The target is the RNA polymerase subunit sigma-70 from Pseudomonadota.

Target sequence: MTLRKAKTELTDDAHIRLQAAIPALRRYARVLTRDPSQADDLVQDCLERALTRLHQVRGQSDLRAWLFTIAHRLNVNHWRRFRRVVSWGETTPPEPLQEAGQIPHLEWQEVVHAFGRLSDDHRQIMMLVGVEGLQYGVVAEILDLPIGTVMSRLSRARAALHSLVEHEERPTLRRVK

Starting binder sequence: DFERRYEAIERRYKEARRRLEESDDDDDEDDVFLLYAILYWNVRLFRMKRRYERERRRRRRRR

Co-folded model of the target and the binder:
Amino acid sequence: MTLRKAKTELTDDAHIRLQAAIPALRRYARVLTRDPSQADDLVQDCLERALTRLHQVRGQSDLRAWLFTIAHRLNVNHWRRFRRVVSWGETTPPEPLQEAGQIPHLEWQEVVHAFGRLSDDHRQIMMLVGVEGLQYGVVAEILDLPIGTVMSRLSRARAALHSLVEHEERPTLRRVK
Amino acid sequence: DFERRYEAIERRYKEARRRLEESDDDDDEDDVFLLYAILYWNVRLFRMKRRYERERRRRRRRR
Repeated sequence: MTLRKAKTELTDDAHIRLQAAIPALRRYARVLTRDPSQADDLVQDCLERALTRLHQVRGQSDLRAWLFTIAHRLNVNHWRRFRRVVSWGETTPPEPLQEAGQIPHLEWQEVVHAFGRLSDDHRQIMMLVGVEGLQYGVVAEILDLPIGTVMSRLSRARAALHSLVEHEERPTLRRVK
Repeated sequence: DFERRYEAIERRYKEARRRLEESDDDDDEDDVFLLYAILYWNVRLFRMKRRYERERRRRRRRR
């Protein structure tokens, strides 16, 4: 009884931890696919694989990195032969909520647009580090990159986002001089 | 001055991240606002840090 009860409790705990990571997985999938429908498919595929492999995460408290690794590998193998066919998920920014009213509407739209124009590599690194707050070593494992590459890519991604925001702020009419 | 402004923005960035991590809501609209707010504050922090480092370099050359 004790051994079976401990195994059952570990399995239930892993399912709870898996469910807790689903929102983060959806956010990452949207970054990877640039399309909500494809993101839902990627999430489903990732969860199906995760459920058959829950034993691999015995003792892990945060399953985000593990799920992101699965999602990254599936996205690479799933291959995006028509990657340019997938329209951006950037046609219309979501309407600001009350909280967004603390950010100037113009700057909000500029950031949303600029993030959508980042390269796939820059979007991923901004998401994993800037949004999800993962340590550089963890991100290096997810992306299968040297940690120095993660650090340099993050620096370039931040600079690229900043540059894109500045270009969105440029006046369209410049005949006044 | 710089330190005070930077800490204020960093606090907003950390608060937005905390709220996103604590969200159990199936409502994706709130998560989307928090995501872009985090990105916005990240750009603000990066911009301020670059400006600060540029000013530090300039002052060092004059001495």

Every structure and every change in binding here comes from computation, not from measurement.

## Mutant 1: V32W+Y40P+F46L

We begin on the binder's second helix. V32 grazes the target's W108, and F46 rests on its R158 and A159. Binder Y40 lies against target I103, E107 and V111, with a hydrogen bond to E107.

The mutant ranks worse than the starting design, which remains the current lead. Its placement is too uncertain to give new contacts. Proline probably disturbs the helix, although any of the substitutions could contribute.

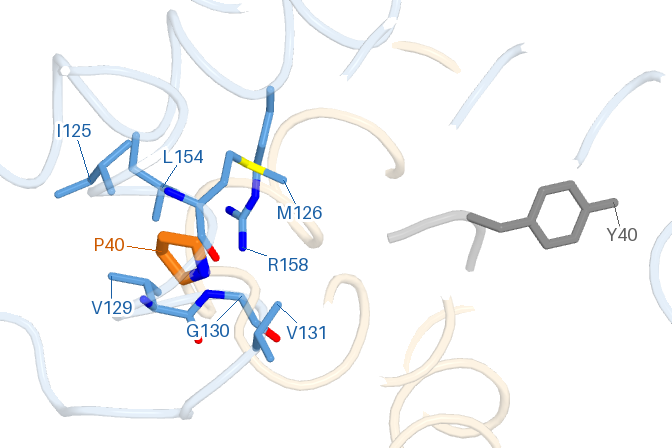
Y40P laid onto the starting pose, with the old side chain gray, the new one orange, and target residues including M126, V131 and R158 blue. Dashes in these pictures mark polar contacts in a single prediction; a bond that most other predictions lack is treated as absent in the text.

## Mutant 2: L20A+E21N+Y40F

On the binder's first helix, L20 leans on target R27, while E21 has no lasting partner. Y40 offers its hydroxyl to target E107.

This is a predicted loss, with no reliable pose. Alanine shortens the reach toward R27 and phenylalanine lacks the hydroxyl, so either may cost a useful interaction.

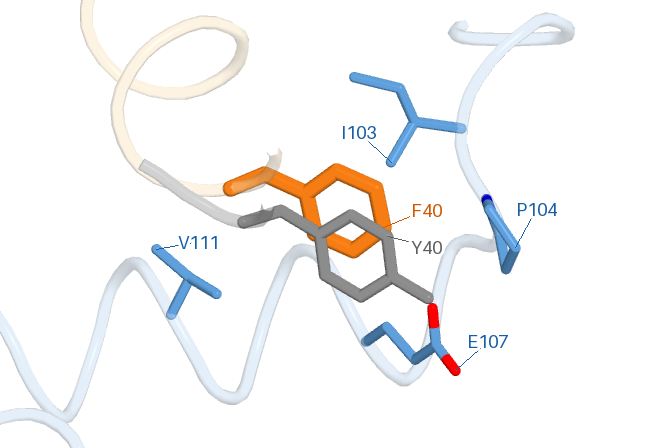
Y40F with target I103, P104, E107 and V111.

## Mutant 3: L39Y+Y40F

Now the same substitution at Y40 accompanies one at binder L39, which sits in a hydrophobic patch formed by target F115, M126 and V131.

The pair is predicted to diminish binding, and the new contacts are unclear. Tyrosine may be too large for that patch, but we cannot separate this from the missing hydroxyl at position 40.

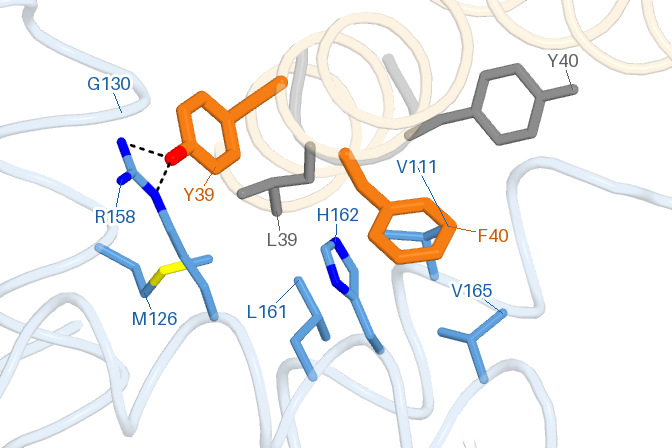
L39Y+Y40F with target residues including V111, M126, L161 and V165.

## Mutant 4: R17F+F46W

Binder R17 hydrogen-bonds to the backbone of target V131, and binder F46 covers target R158 and A159.

These substitutions are predicted to be damaging. Without a trustworthy pose, we can only infer why: phenylalanine cannot replace arginine's hydrogen bond, and tryptophan may crowd its neighbors.

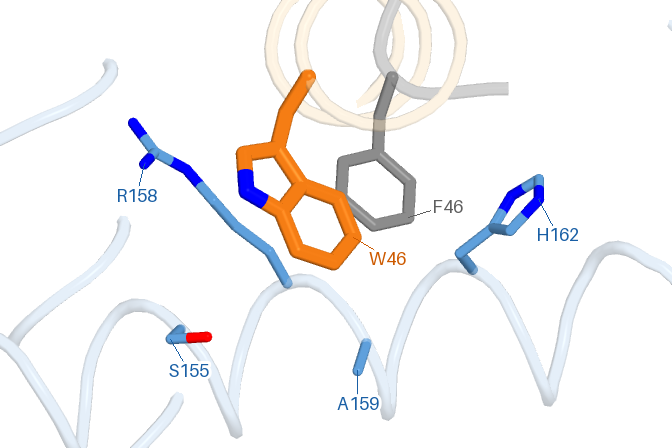
F46W with target S155, R158, A159 and H162.

## Mutant 5: L20F+D28E+V32P

In the current lead, L20 touches target R27, D28 forms a salt bridge with target R30, and V32 just reaches target W108.

The result ranks worse, and the binder cannot be placed with confidence. Glutamate preserves the charge, so the helix-breaking proline is a natural suspect, though it is not tested alone.

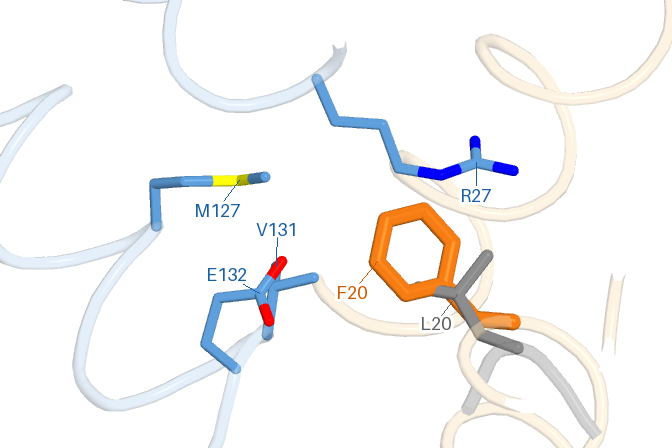
L20F with target R27, M127, V131 and E132.

## Mutant 6: I38W+L39T

Binder I38 and L39 both contact target V131, and L39 also meets target F115 and M126.

We get a predicted loss and an uncertain pose. Threonine would offer the patch less nonpolar surface than leucine, and tryptophan next door may be hard to accommodate.

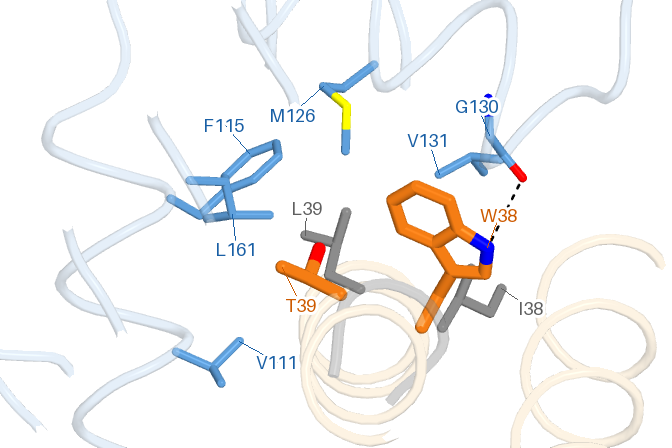
I38W+L39T with target residues including F115, M126 and V131.

## Mutant 7: R19Q+F33L

Binder R19 has no steady contact, whereas F33 lies among target P94, A100 and W108.

The pair is predicted to be tolerated, without displacing the current lead. The pose is unreliable, but the tie suggests that position 33 can do without an aromatic ring.

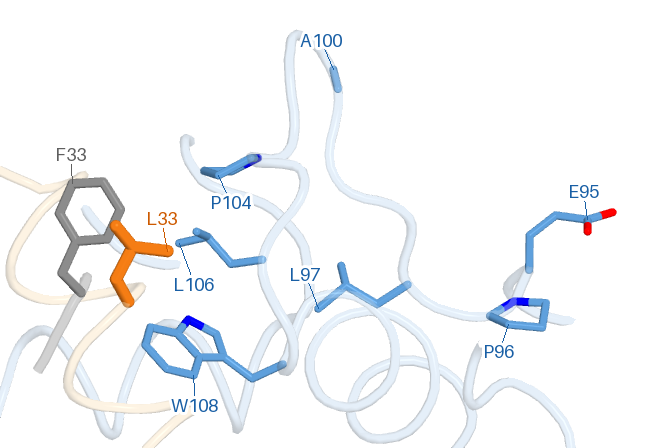
F33L with target residues including P96, A100 and W108.

## Mutant 8: F33L+Y36I

Next, F33L is paired with a substitution one helical turn along. Like F33, binder Y36 touches target W108, and it also rests against target V112 and F115.

The mutant ranks about level with the current lead and is not kept. The binder shifts, with L33 still on target P94 and W108, while I36 adds target W88 and V111 to the tyrosine's partners. Aliphatic side chains seem able to serve this hydrophobic surface too.

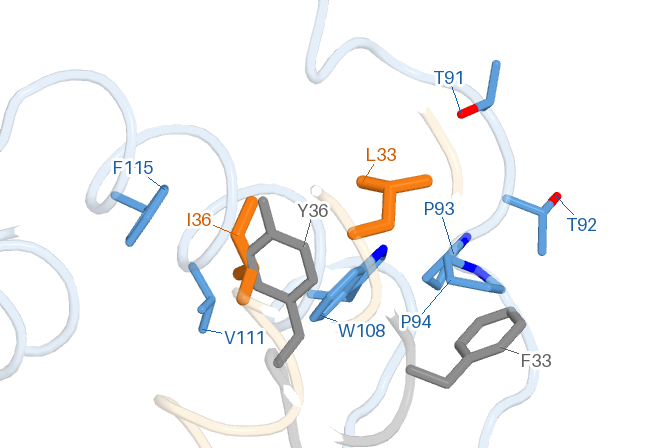
F33L+Y36I with target residues including P94, W108, V111 and F115.

## Mutant 9: D28L+E29N+F46L

Binder D28 pairs with target R30, E29 brushes target L97, and F46 sits over target R158 and A159.

Together the substitutions are predicted to diminish binding. No dependable pose emerges, but leucine cannot form a salt bridge, and removing negative charge near R30 is a plausible cost.

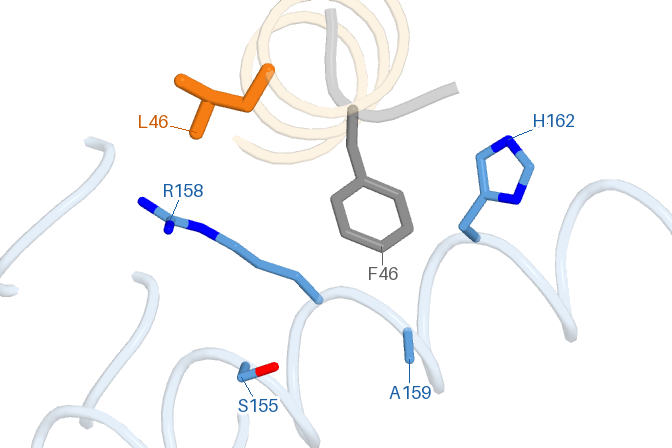
F46L with target S155, R158, A159 and H162.

## Mutant 10: L20F+E29L+Y36L

Here binder L20 starts against target R27, E29 at the edge of target L97, and Y36 on target W108, V112 and F115.

This mutant ranks worse, so the starting design is still the current lead. The placement is doubtful, leaving no contacts to explain the result.

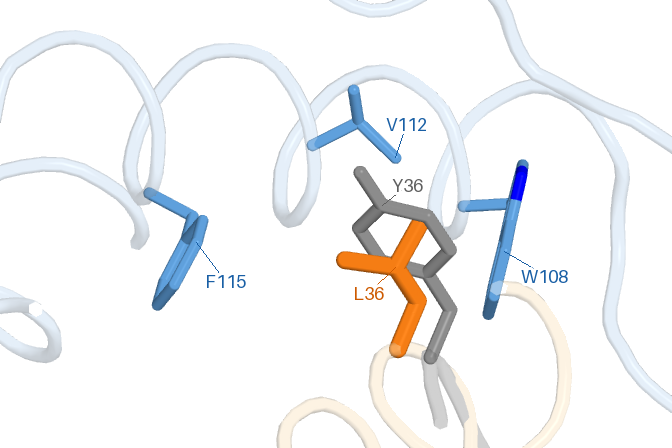
Y36L with target W108, V112 and F115.

## Mutant 11: D31A+L35S+Y36I

On the binder's second helix, D31 has no stable partner, L35 covers target M127 and V131, and Y36 lies on target W108, V112 and F115.

The outcome is a large predicted gain, and this becomes the current lead. In a shifted pose, I36 nestles among target W88, W108 and F115, S35 keeps the leucine's partners, and A31 grazes target R27.

Elsewhere, binder D28 gains a salt bridge to target R26, R17 a hydrogen bond to the backbone of target G130, and R12 a backbone hydrogen bond to target Q102. Binder Y13, I38 and V43 let go of target G130, V131 and L161, respectively.

Smaller side chains may let the helix settle more favorably. Recall, though, that Y36I only ties when paired with F33L, so the credit belongs to the combination.

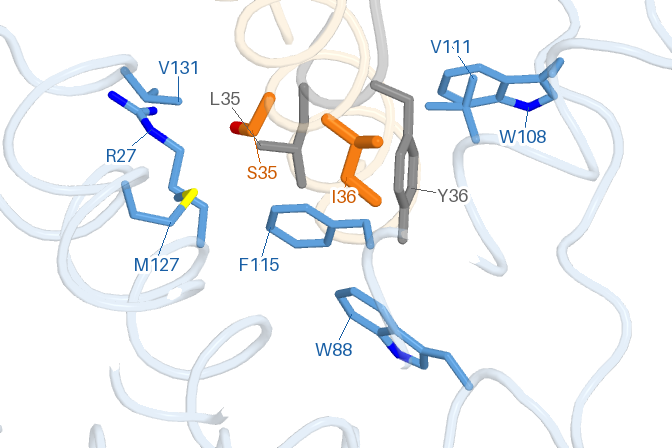
L35S+Y36I with target residues including W88, W108, F115, M127 and V131.

## Mutant 12: I36V+L39D

Binder I36 now occupies the aromatic cluster of target W88, W108 and F115, while L39 contacts target F115, M126, G130 and V131.

The substitutions are predicted to be damaging and are dropped. The binder adopts a different pose, where V36 retains only F115 and D39 forms a salt bridge with target R158. That new charge pair apparently cannot repay the lost hydrophobic packing.

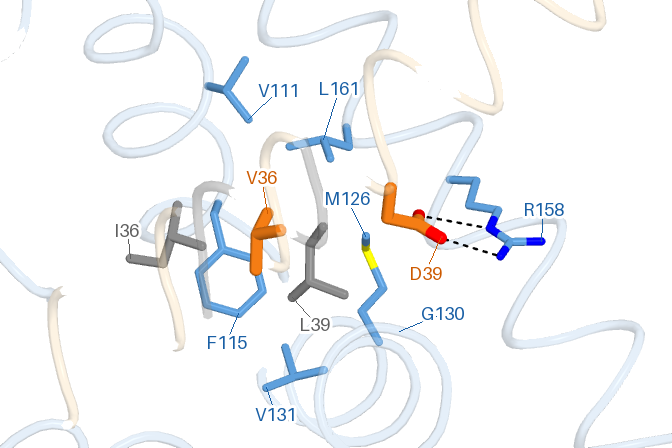
I36V+L39D with target residues including F115, M126 and R158.

## Mutant 13: N42Q+R47V

Farther along the binder's second helix, N42 makes only glancing contact with target R158, and R47 lies against target H162.

This pair is predicted to boost binding, and both substitutions join the current lead. Q42 touches target G130 and hydrogen-bonds to its backbone, while V47 stays on H162. Binder R51 gains a salt bridge with target E166, although R12 loses its bond to target Q102. Glutamine's extra methylene may supply the reach to G130, but its effect is not isolated.

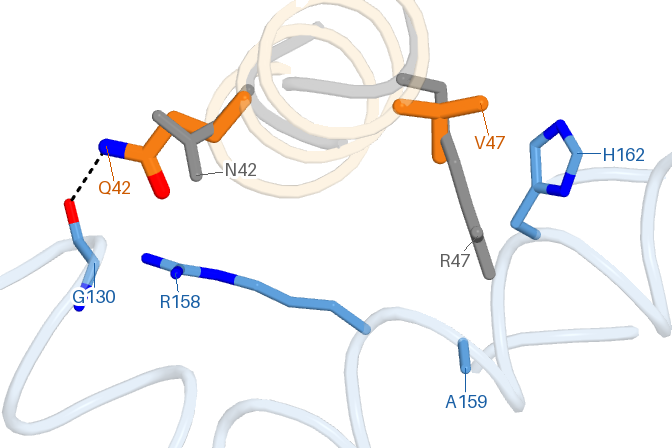
N42Q+R47V with target G130, R158, A159 and H162.

## Mutant 14: L39I+W41F

Binder L39 sits among target F115, M126, G130 and V131, and binder W41 rests on target I103.

The ranking hardly moves, and the current lead stays. I39 trades target G130 for M127, while F41 leaves I103 and skims target W108. Isoleucine probably fits because it preserves leucine's size and nonpolar character.

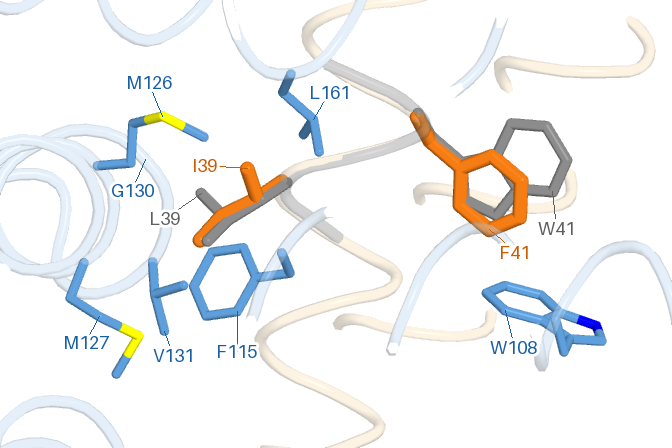
L39I+W41F with target residues including W108, F115, M126 and M127.

## Mutant 15: D30R+V43T

Binder D30 lightly touches target P94, and V43 lies against target R158 and H162.

The combination is predicted to be advantageous and becomes the current lead. T43 adds target L161 to the valine's partners, while R30 only brushes target E99. Binder L39 picks up target M127, and R51 hydrogen-bonds to target H162. Threonine may suit these partly polar surroundings while keeping valine's shape, and arginine may benefit from the nearby glutamate. We cannot tell which matters more.

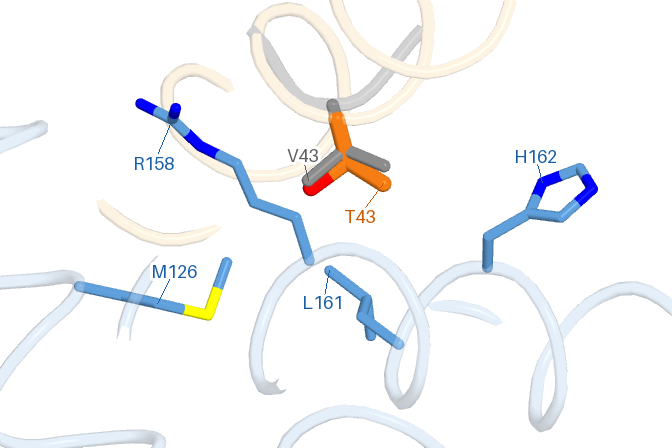
V43T with target M126, R158, L161 and H162.

## Mutant 16: A37L+L39I+F46H

Binder A37 touches target W108, L39 fills the patch around target M126, and F46 now lies on target S155 and R158.

Predicted binding is essentially unchanged, so nothing is carried forward. L37 extends to target Q102 and I103, and binder R19 gains a salt bridge with target E99. However, I39 loses target G130 and H46 loses S155, so the changes may offset one another.

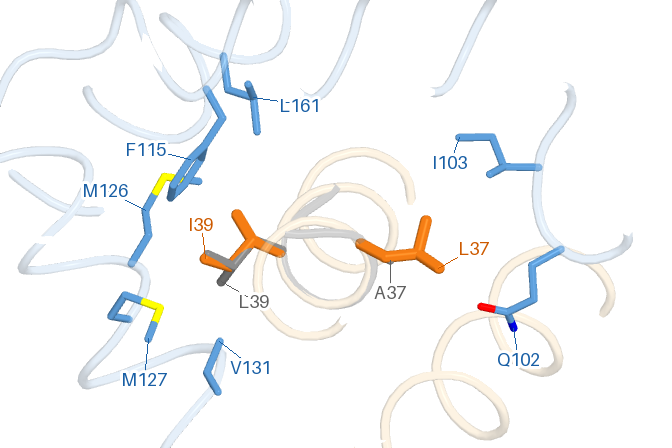
A37L+L39I with target residues including Q102, I103, F115 and M126.

## Mutant 17: R19Q+E29D+F46H

Binder R19 just reaches target Q98 and Q102, E29 rests on target P94, and F46 spans target S155 and R158.

These substitutions are predicted to be tolerated, and the current lead holds. Q19 meets target P96, D29 forms a salt bridge with target R30, and H46 keeps R158. Meanwhile binder Y40 slips off target I103, which may help cancel any benefit from the new bridge.

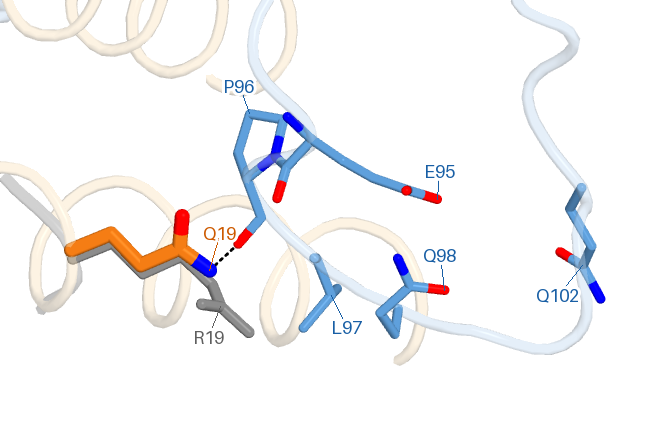
R19Q with target residues including P96, Q98 and Q102.

## Mutant 18: R12I+W41F

On the binder's first helix, R12 grazes target Q102. On its second, W41 leans on target I103.

The mutant ranks worse and is set aside. I12 contacts target A100 and F41 keeps I103, but the pose shifts. Binder F33 and L34 gain contacts, while L39, Y40 and F46 lose target M127, I103 and R158, respectively. Since W41F is tolerated alongside L39I, R12I or this particular pairing may be responsible.

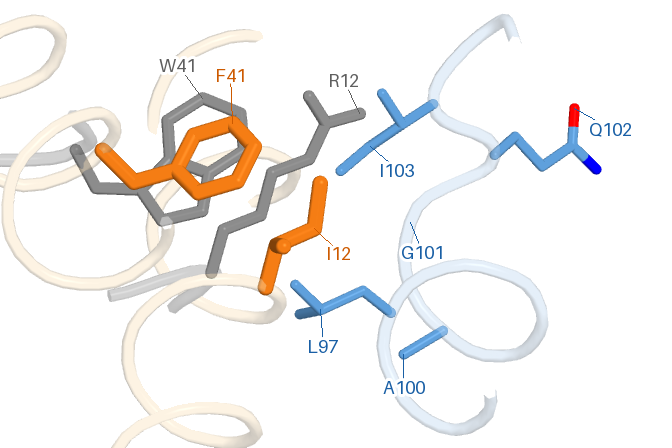
R12I+W41F with target residues including A100, Q102 and I103.

## What this target wants

The best design overall is mutant 15, which carries D30R+D31A+L35S+Y36I+N42Q+V43T+R47V. It ranks far better than the start, and its interface is predicted with confidence.

Final binder sequence: DFERRYEAIERRYKEARRRLEESDDDDDERAVFLSIAILYWQTRLFVMKRRYERERRRRRRRR

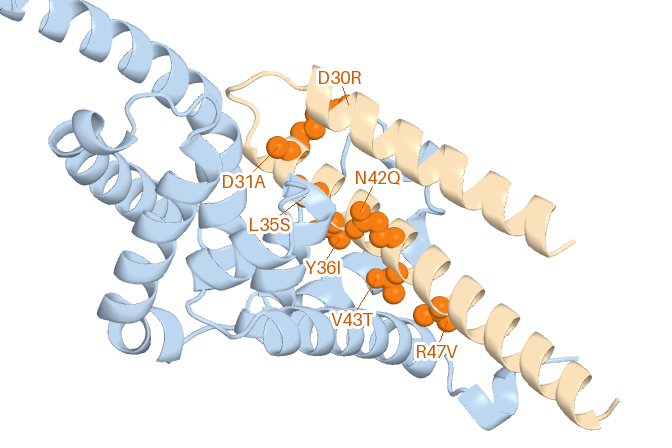
The whole final complex, with the target pale blue, the binder pale orange, and side chains that differ from the start as orange spheres.

So what do the predictions favor? Because the substitutions come in groups, each preference is an inference. The binder's second helix carries most of the interface, around a hydrophobic center. Isoleucine at 36 suits target W88, W108 and F115 when accompanied by small residues at 31 and 35. Position 39 favors leucine or isoleucine against target F115, M126, M127 and V131, and position 33 accepts phenylalanine or leucine. Tyrosine at 40 provides both packing and a hydrogen bond to target E107.

Around that center, the predictions favor well-placed polar groups: binder R17 and Q42 bonding to the target backbone at G130, and D28 pairing with target R26. Threonine at 43 and valine at 47 fit beside target H162, and position 46 takes phenylalanine or histidine against target R158.

They argue against proline in the second helix, against tyrosine, threonine or aspartate at 39, and against replacing binder R17, L20, D28 or Y40. An added salt bridge is not enough for a predicted gain, especially when it comes at the expense of the hydrophobic center.